Student: The target is the protein component of bacterial ribonuclease P, and the binder is a 79-residue minibinder.

Target sequence: MTGRDRRPWRSLRHRSEFQKVYEHGVKKVGRLLVVYLLQADDTARAVVASRKVGGAVQRNRAKRLLREARLLGVLGDRDGVRSVSARFFPETGTQTSSRSAEERLWIVLVARHAILGASSREVQQELDRLLGEDAPAAAPLEHSRDAAHR

Starting binder: DFFDDLDDEALLALLARFRERFGPRGEMYFDYFEFRYGGDDEEDYEEARAAFMELADIDEAQYEDAMADFDAFYEEERQ

The two are predicted to dock like this:
């Protein structure tokens, strides 16, 4: 039996996987980026920058900023990933799987055009804020969350 | 593709080595470096070049120096 140490995140690559995330995932919209989270059978991630962000170099910049924020913020730490997963998918983590909650999560970060003017720290701060938005004790005002754009 | 196989830690380690070679502006240069060797052929190369030079605020001489250095760095990393 081979030991399993830290499993690296694989890249989410297949169109069908993205379709699942976009259709079924929890969506959080910020000024600089959009976060999608989906509970799944393994860990995977992607960063996305469409042509709405800009040309190829601008899209690479956007993707790099997203990857930096993902690594340096709450998602870069196993305890942070576990906390995020529990926040968005409380309790679906029965012990039927041999994987812990932070090992059963797909995360897609989508850049918005405004990210090009942001610092790495600003992107990290927004990502971490979006990942903490459904802490009910902190914001009990309304139950409806409007993830759809206006 | 060389970049597709990197996880975030490897990418940031690559970026850190890139910054050591190219100085404080290496971050901005890295995004074009990825374009140059990443294999996305959809966009007009001239548009990408112009956008990069504008974003990085560099002139033609700086651009040509950067490209020579990119080629050397890429060759080293692919070894």
């Amino acid at each position: 039996m081979t030991g399993r140490d830290r499993r690296p995140w694989r890249s989410l690559r297949h169109r069908s996987e993205f379709q699942k995330v976009y259709e079924h995932g929890v969506k959080k919209v910020g000024r600089l980026l959009v976060v999608y989270l989906l509970q799944a059978d393994d860990t995977a991630r992607a960063v996305v920058a469409s042509r709405k962000v800009g040309g190829a170099v601008q899209r690479n910049r956007a993707k790099r900023l997203l990857r930096e924020a993902r690594l340096l913020g709450v998602l870069g730490d196993r305890d942070g990933v576990r906390s995020v997963s529990a926040r968005f998918f409380p309790e679906t983590g029965t012990q039927t799987s041999s994987r812990s909650a932070e090992e059963r999560l797909w995360i897609v970060l989508v850049a918005r055009h405004a990210i090009l003017g942001a610092s790495s720290r600003e992107v990290q701060q927004e990502l971490d804020r979006l990942l903490g938005e459904d802490a009910p004790a902190a914001a009990p005002l309304e139950h409806s969350r409007d993830a759809a754009h206006r | 593709d060389f970049f597709d196989d990197l996880d975030d830690e490897a990418l940031l380690a690559l970026l850190a080595r890139f910054r050591e070679r190219f100085g404080p502006r290496g971050e901005m240069y890295f995004d074009y470096f990825e374009f140059r060797y990443g294999g996305d052929d959809e966009e007009d190369y001239e548009e990408a070049r112009a956008a990069f030079m504008e974003l990085a605020d560099i002139d033609e001489a700086q651009y040509e120096d950067a490209m020579a250095d990119f080629d050397a760095f890429y060759e080293e990393e692919r070894q």

How does the binder sit?

Tutor: All the structures and binding outcomes here are computed, and none is measured. The binder lies against an arginine-rich helical stretch of the target. From binder helix 1, D8 forms salt bridges with target R45, R67 and R70, while L12 rests on target E68 and L71. From helix 2, D31 pairs with target R64 and hydrogen-bonds through its backbone to N60, while Y32 and F35 cover target V57.

Student: Take this design as the parent, the best so far. Its D7 makes a backbone hydrogen bond to target R67, and F35 lies on target A56 and V57. Is the predicted effect of D7E/F35I enhancing, neutral or detrimental?

Tutor: Neutral, so the parent stays. E7 touches target P8 and pairs with R45 in place of the R67 bond. I35 covers the same residues as the ring did, suggesting that a smaller hydrophobe can serve.

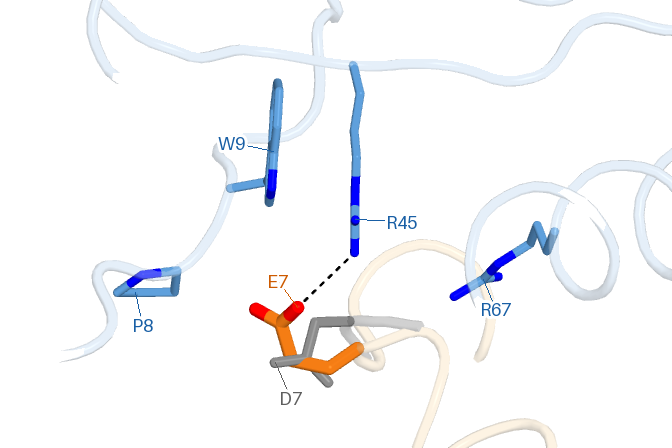
D7E near target P8, W9, R45 and R67, with the old side chain gray, the new one orange and target residues blue. Each close-up shows one of several predicted models, with close polar atoms joined by dashes; a bond that most other predictions lack is treated as absent in the text.

Student: Binder D41, in a loop, and D69, in helix 4, have no lasting target contact. Up, down or flat: where does D41Y/D69E take predicted binding?

Tutor: Up, and this mutant becomes the parent. Neither new side chain settles on the target, although binder E43 gains a salt bridge to target R51. Any effect is probably indirect, and neither substitution can be credited alone.

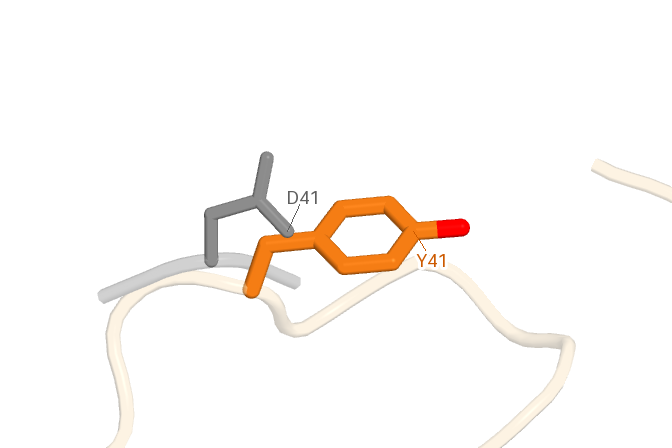
D41Y, with no target residue near enough to draw.

Student: In helix 2, E27 pairs with target R64 but sits near the like-charged E68, and E34 touches target N60. Do you expect E27N/E34Q to push affinity up or down?

Tutor: Down, in the prediction. Both amides still touch the same partners, but the salt bridge from position 27 is gone. The binder shifts, gaining contacts near its N-terminus while L6 and D8 lose theirs with target R67. Removing two negative charges probably suits this basic surface poorly.

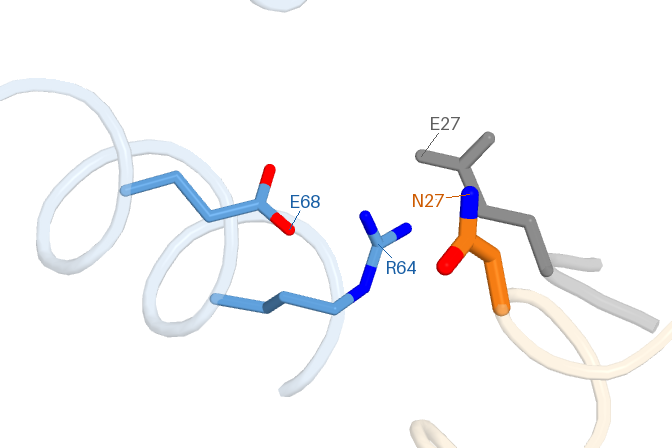
E27N beside target R64 and E68.

Student: Binder E42, in a loop, makes no consistent target contact. Is the E42D mutant modelled as stronger or weaker than the parent?

Tutor: Much weaker. D42 makes no regular contact either, yet binder D8 stops packing against target R67, and F35 leaves target V57. The contacts don't explain how so small a change costs so much.

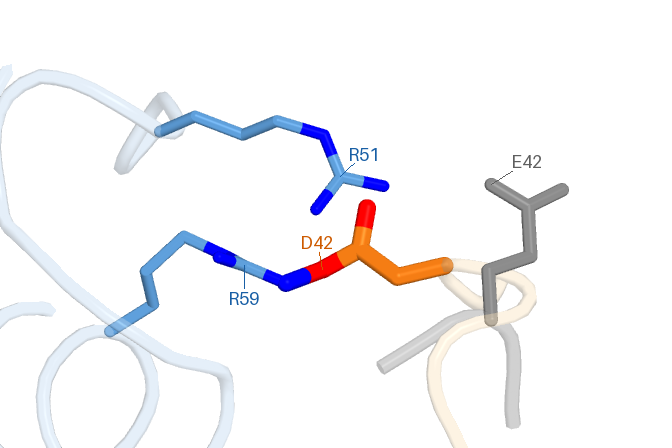
E42D with target R51 and R59.

Student: Binder L6 hydrogen-bonds to target R67 through its backbone, and F30 leans on target R64. How would you classify the computed effect of L6M/F30Y?

Tutor: Detrimental. Both contacts survive, and binder L15 gains contact with target R64 and E68, but D8 packs less on target R67 and D31 less on N60. The substitutions may disturb the seating of those aspartates, though either could be responsible.

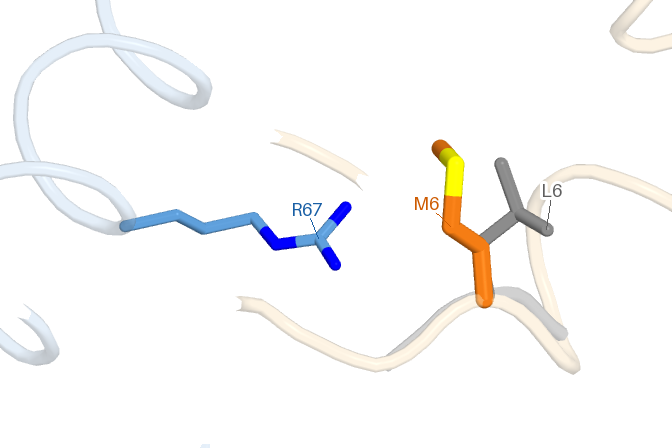
L6M beside target R67.

Student: L11 in helix 1 rests on target R67, while E42 has no regular partner. With L11E/E42I, is predicted binding up, down or flat?

Tutor: Far down, with no reliable bound structure to inspect. Glutamate near arginine sounds attractive, but arginine also has a hydrocarbon stem that leucine can cover. Losing that cover may hurt, as may the loop substitution.

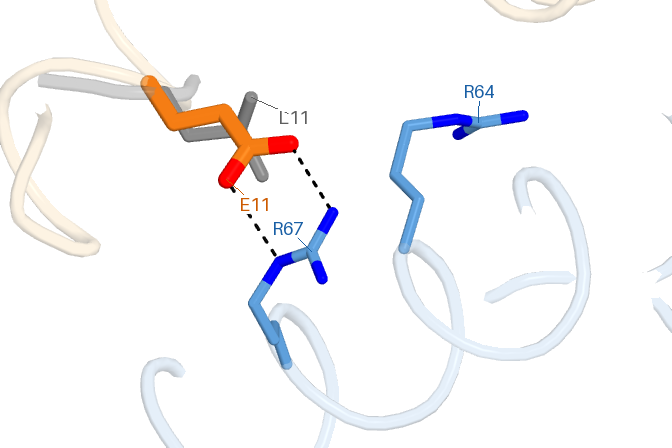
L11E near target R64 and R67.

Student: Binder E34 touches target N60, and E43 pairs with target R51 and R59. Which way would you expect E34R/E43A to push affinity?

Tutor: Neither way, the prediction suggests, so we keep the parent. A43 loses both salt bridges and only grazes target A56. R34 still touches N60 but approaches the positive target K63 and R67. Elsewhere, binder L15 meets target R64 and E68, and binder R19 pairs with E68, which may compensate.

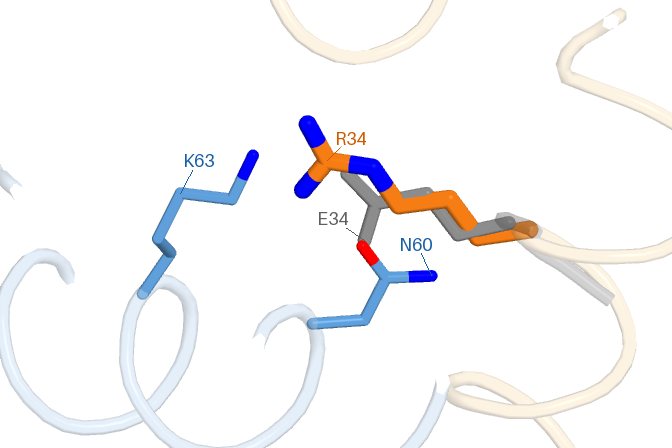
E34R beside target N60 and K63.

Student: In helix 1, E9 touches target L71, and L12 lies on target E68 and L71. Is E9D/L12M predicted to bind more strongly or more weakly?

Tutor: Far more weakly. M12 keeps both partners, but the shorter D9 hardly reaches L71. Binder D8 also loses L71, L6 loses its bond to target R67, and F30 leaves target R64. The fit around L71 seems sensitive, whichever substitution upsets it.

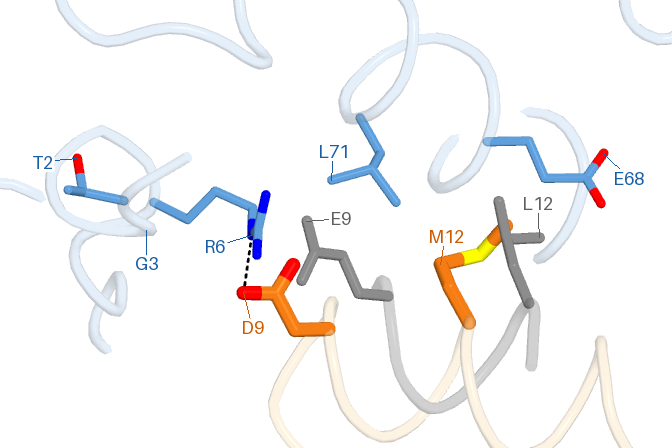
L12M and E9D with target T2, G3, R6, E68 and L71.

Student: A51 in binder helix 3 has no lasting target contact. Does A51E come out as enhancing, neutral or detrimental in the prediction?

Tutor: Enhancing, and it is carried forward. E51 reaches target G55 and V57 and hydrogen-bonds to the backbone of A56, V57 and Q58. These begin a target helix, where exposed backbone NH groups welcome a carboxylate, so the glutamate probably caps it. Binder L55 also gains target V57 and Q58, although F35 gives up V57.

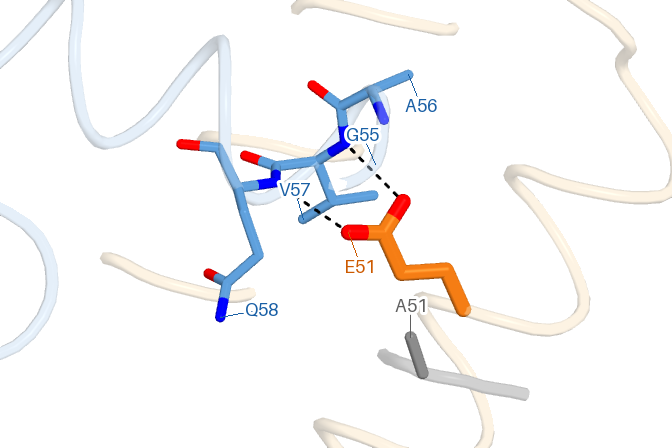
A51E with target G55, A56, V57 and Q58.

Student: Binder M28 just brushes target V57, and A48 brushes target A56 and V57. Up, down or flat for M28I/A48D, as modelled?

Tutor: Sharply down. I28 now packs against V57, and D48 hydrogen-bonds to the A56 backbone. However, binder E51 loses its V57 packing and Q58 bond, picking up a bond to target G55. A second carboxylate may compete for the same helix end, though I28 could contribute too.

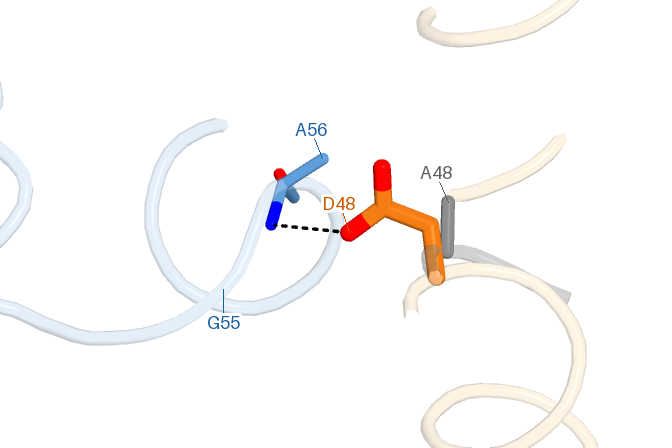
A48D beside target G55 and A56.

Student: Binder D8 bridges target R45, R67 and R70 and touches L71, while A48 skims target A56 and V57. What is your view of D8E/A48L: expected affinity up or down?

Tutor: A long way down, and the model finds no convincing placement. The longer glutamate may not fit the arginine cluster, or leucine may crowd the start of the target helix. The pair doesn't separate those explanations.

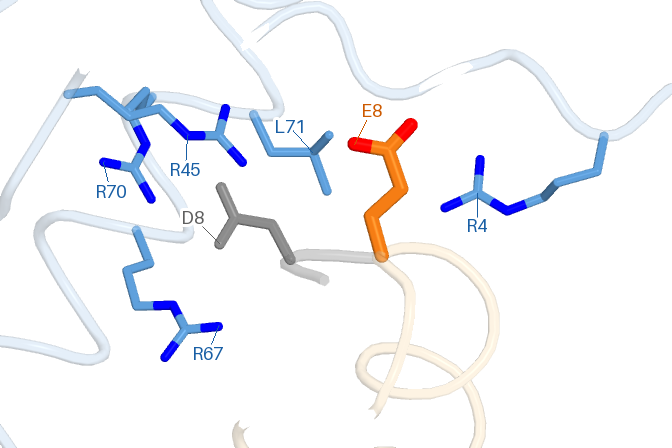
D8E laid onto the parent's pose, with target R4, R45, R67, R70 and L71.

Student: Binder E27 lies against target R64 and forms a salt bridge with it. Is E27R a stronger or weaker binder in the model?

Tutor: Considerably weaker. R27 pairs with target E68, but it also puts positive charge against R64, and binder L55 loses target Q58. Together with the earlier mutant carrying E27N, this suggests that pairing with R64 matters more than satisfying E68.

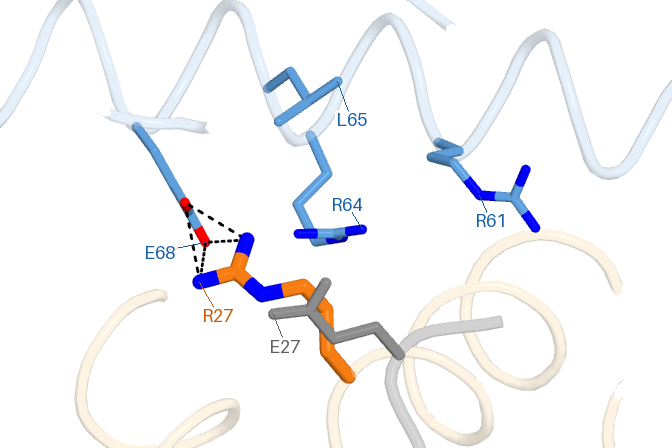
E27R among target R61, R64, L65 and E68.

Student: In this parent, D7 only grazes target R7 and R67, and F35 rests on target A56. How do you class the predicted effect of D7Q/F35V?

Tutor: Neutral, and the parent is unchanged. Q7 touches target P8 and bonds to the W9 backbone, while V35 retains A56. Binder D4 gains a bond to target S11, and D8 loses some R67 packing. Again, position 35 seems not to need a ring.

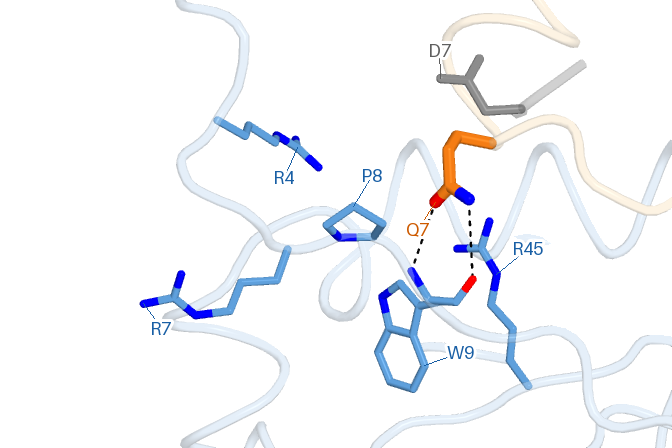
D7Q with target R4, R7, P8, W9 and R45.

Student: Binder L6 makes that backbone hydrogen bond to target R67. Does L6F send computed binding up, down or leave it flat?

Tutor: Flat, so it isn't adopted. F6 makes the same bond and adds nothing, as you might expect when the contact belongs to the main chain.

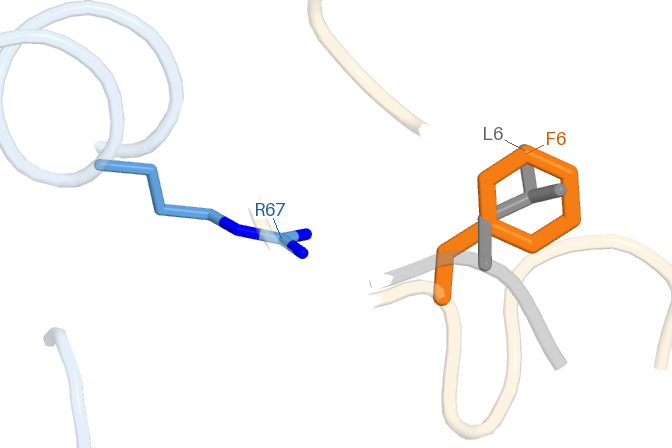
L6F beside target R67.

Student: Binder D7 lightly touches target R7 and R67, and Y32 in helix 2 covers target V57. Would you expect D7N/Y32H to raise or lower affinity?

Tutor: It is predicted to lower it greatly, leaving no trustworthy pose. Other mutants accommodate glutamate and glutamine at 7, so I suspect Y32H, as histidine offers a smaller, more polar cover for valine. Neither substitution is tested alone, though.

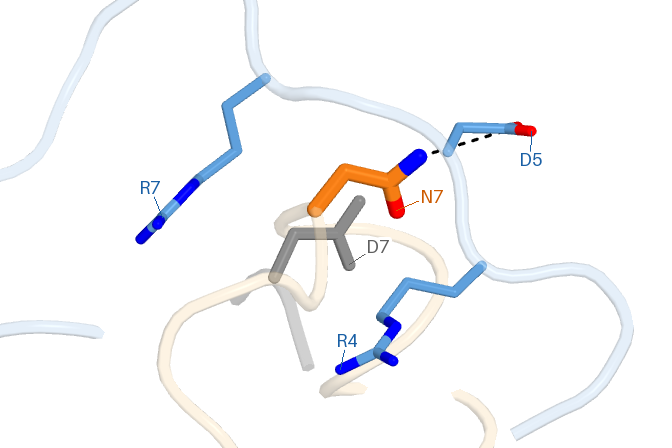
D7N near target R4, D5 and R7.

Student: Binder E27 and D31 both pair with target R64, and D31 also contacts target N60 and R61. Is E27Y/D31I predicted to be stronger or weaker than the parent?

Tutor: Much weaker, with no dependable binding arrangement. The mutant removes both carboxylates that meet R64, and hydrophobic bulk probably cannot replace that charge pairing.

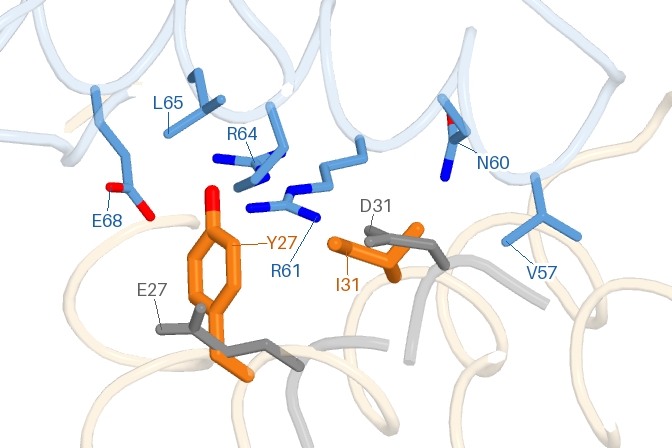
D31I and E27Y with target V57, N60, R61, R64, L65 and E68.

Student: Binder L11 rests on target R67, and E42 still lacks a regular partner. Is the modelled effect of L11F/E42D enhancing, neutral or detrimental?

Tutor: Enhancing, and both substitutions are kept. F11 spans target R64 and R67, plausibly because a flat ring packs well against arginines. Binder F3 gains a backbone bond to R67, and binder D5 pairs with target R13. D42 stays out of steady contact. E42D alone fares badly on an earlier parent, which points toward F11, but the background differs and L11F is never isolated.

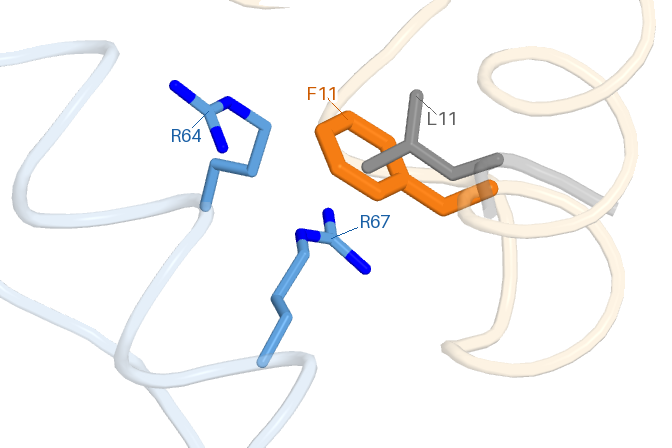
L11F beside target R64 and R67.

Student: Which design is best overall?

Tutor: That last mutant, carrying L11F/D41Y/E42D/A51E/D69E. It is predicted to bind far better than the start, with a confidently modelled interface.

Final binder: DFFDDLDDEAFLALLARFRERFGPRGEMYFDYFEFRYGGDYDEDYEEARAEFMELADIDEAQYEDAMAEFDAFYEEERQ

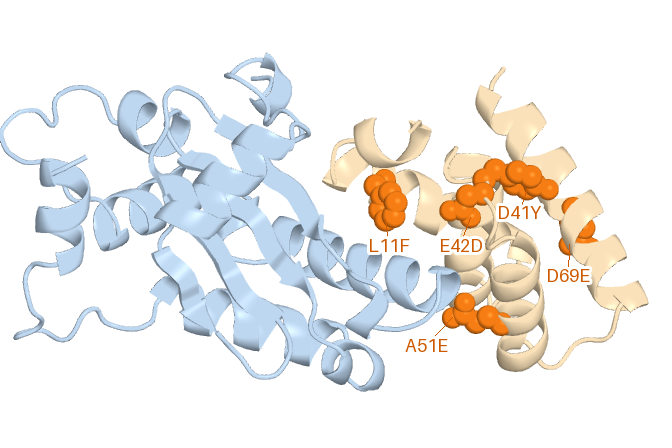
The final complex, with the target pale blue, the binder pale orange and side chains that differ from the start as orange spheres.

Student: What does this target want from a binder?

Tutor: The predictions favor well-placed acids: binder D8 among target R45, R67 and R70, E27 and D31 at target R64, and E51 on the backbone of target A56 to Q58. Between these they favor hydrophobic cover, with binder F11 over target R64 and R67, L12 on L71 and Y32 on V57. Positions 6 and 35 look more forgiving.

They disfavor a positive charge at binder 27 and the loss of the acids facing target R64. Less certainly, since these substitutions come in pairs, they argue against enlarging A48, lengthening D8, shortening E9, charging position 11 or shrinking Y32. The strongest single lesson is that a carboxylate meeting the open end of a target helix can improve predicted binding.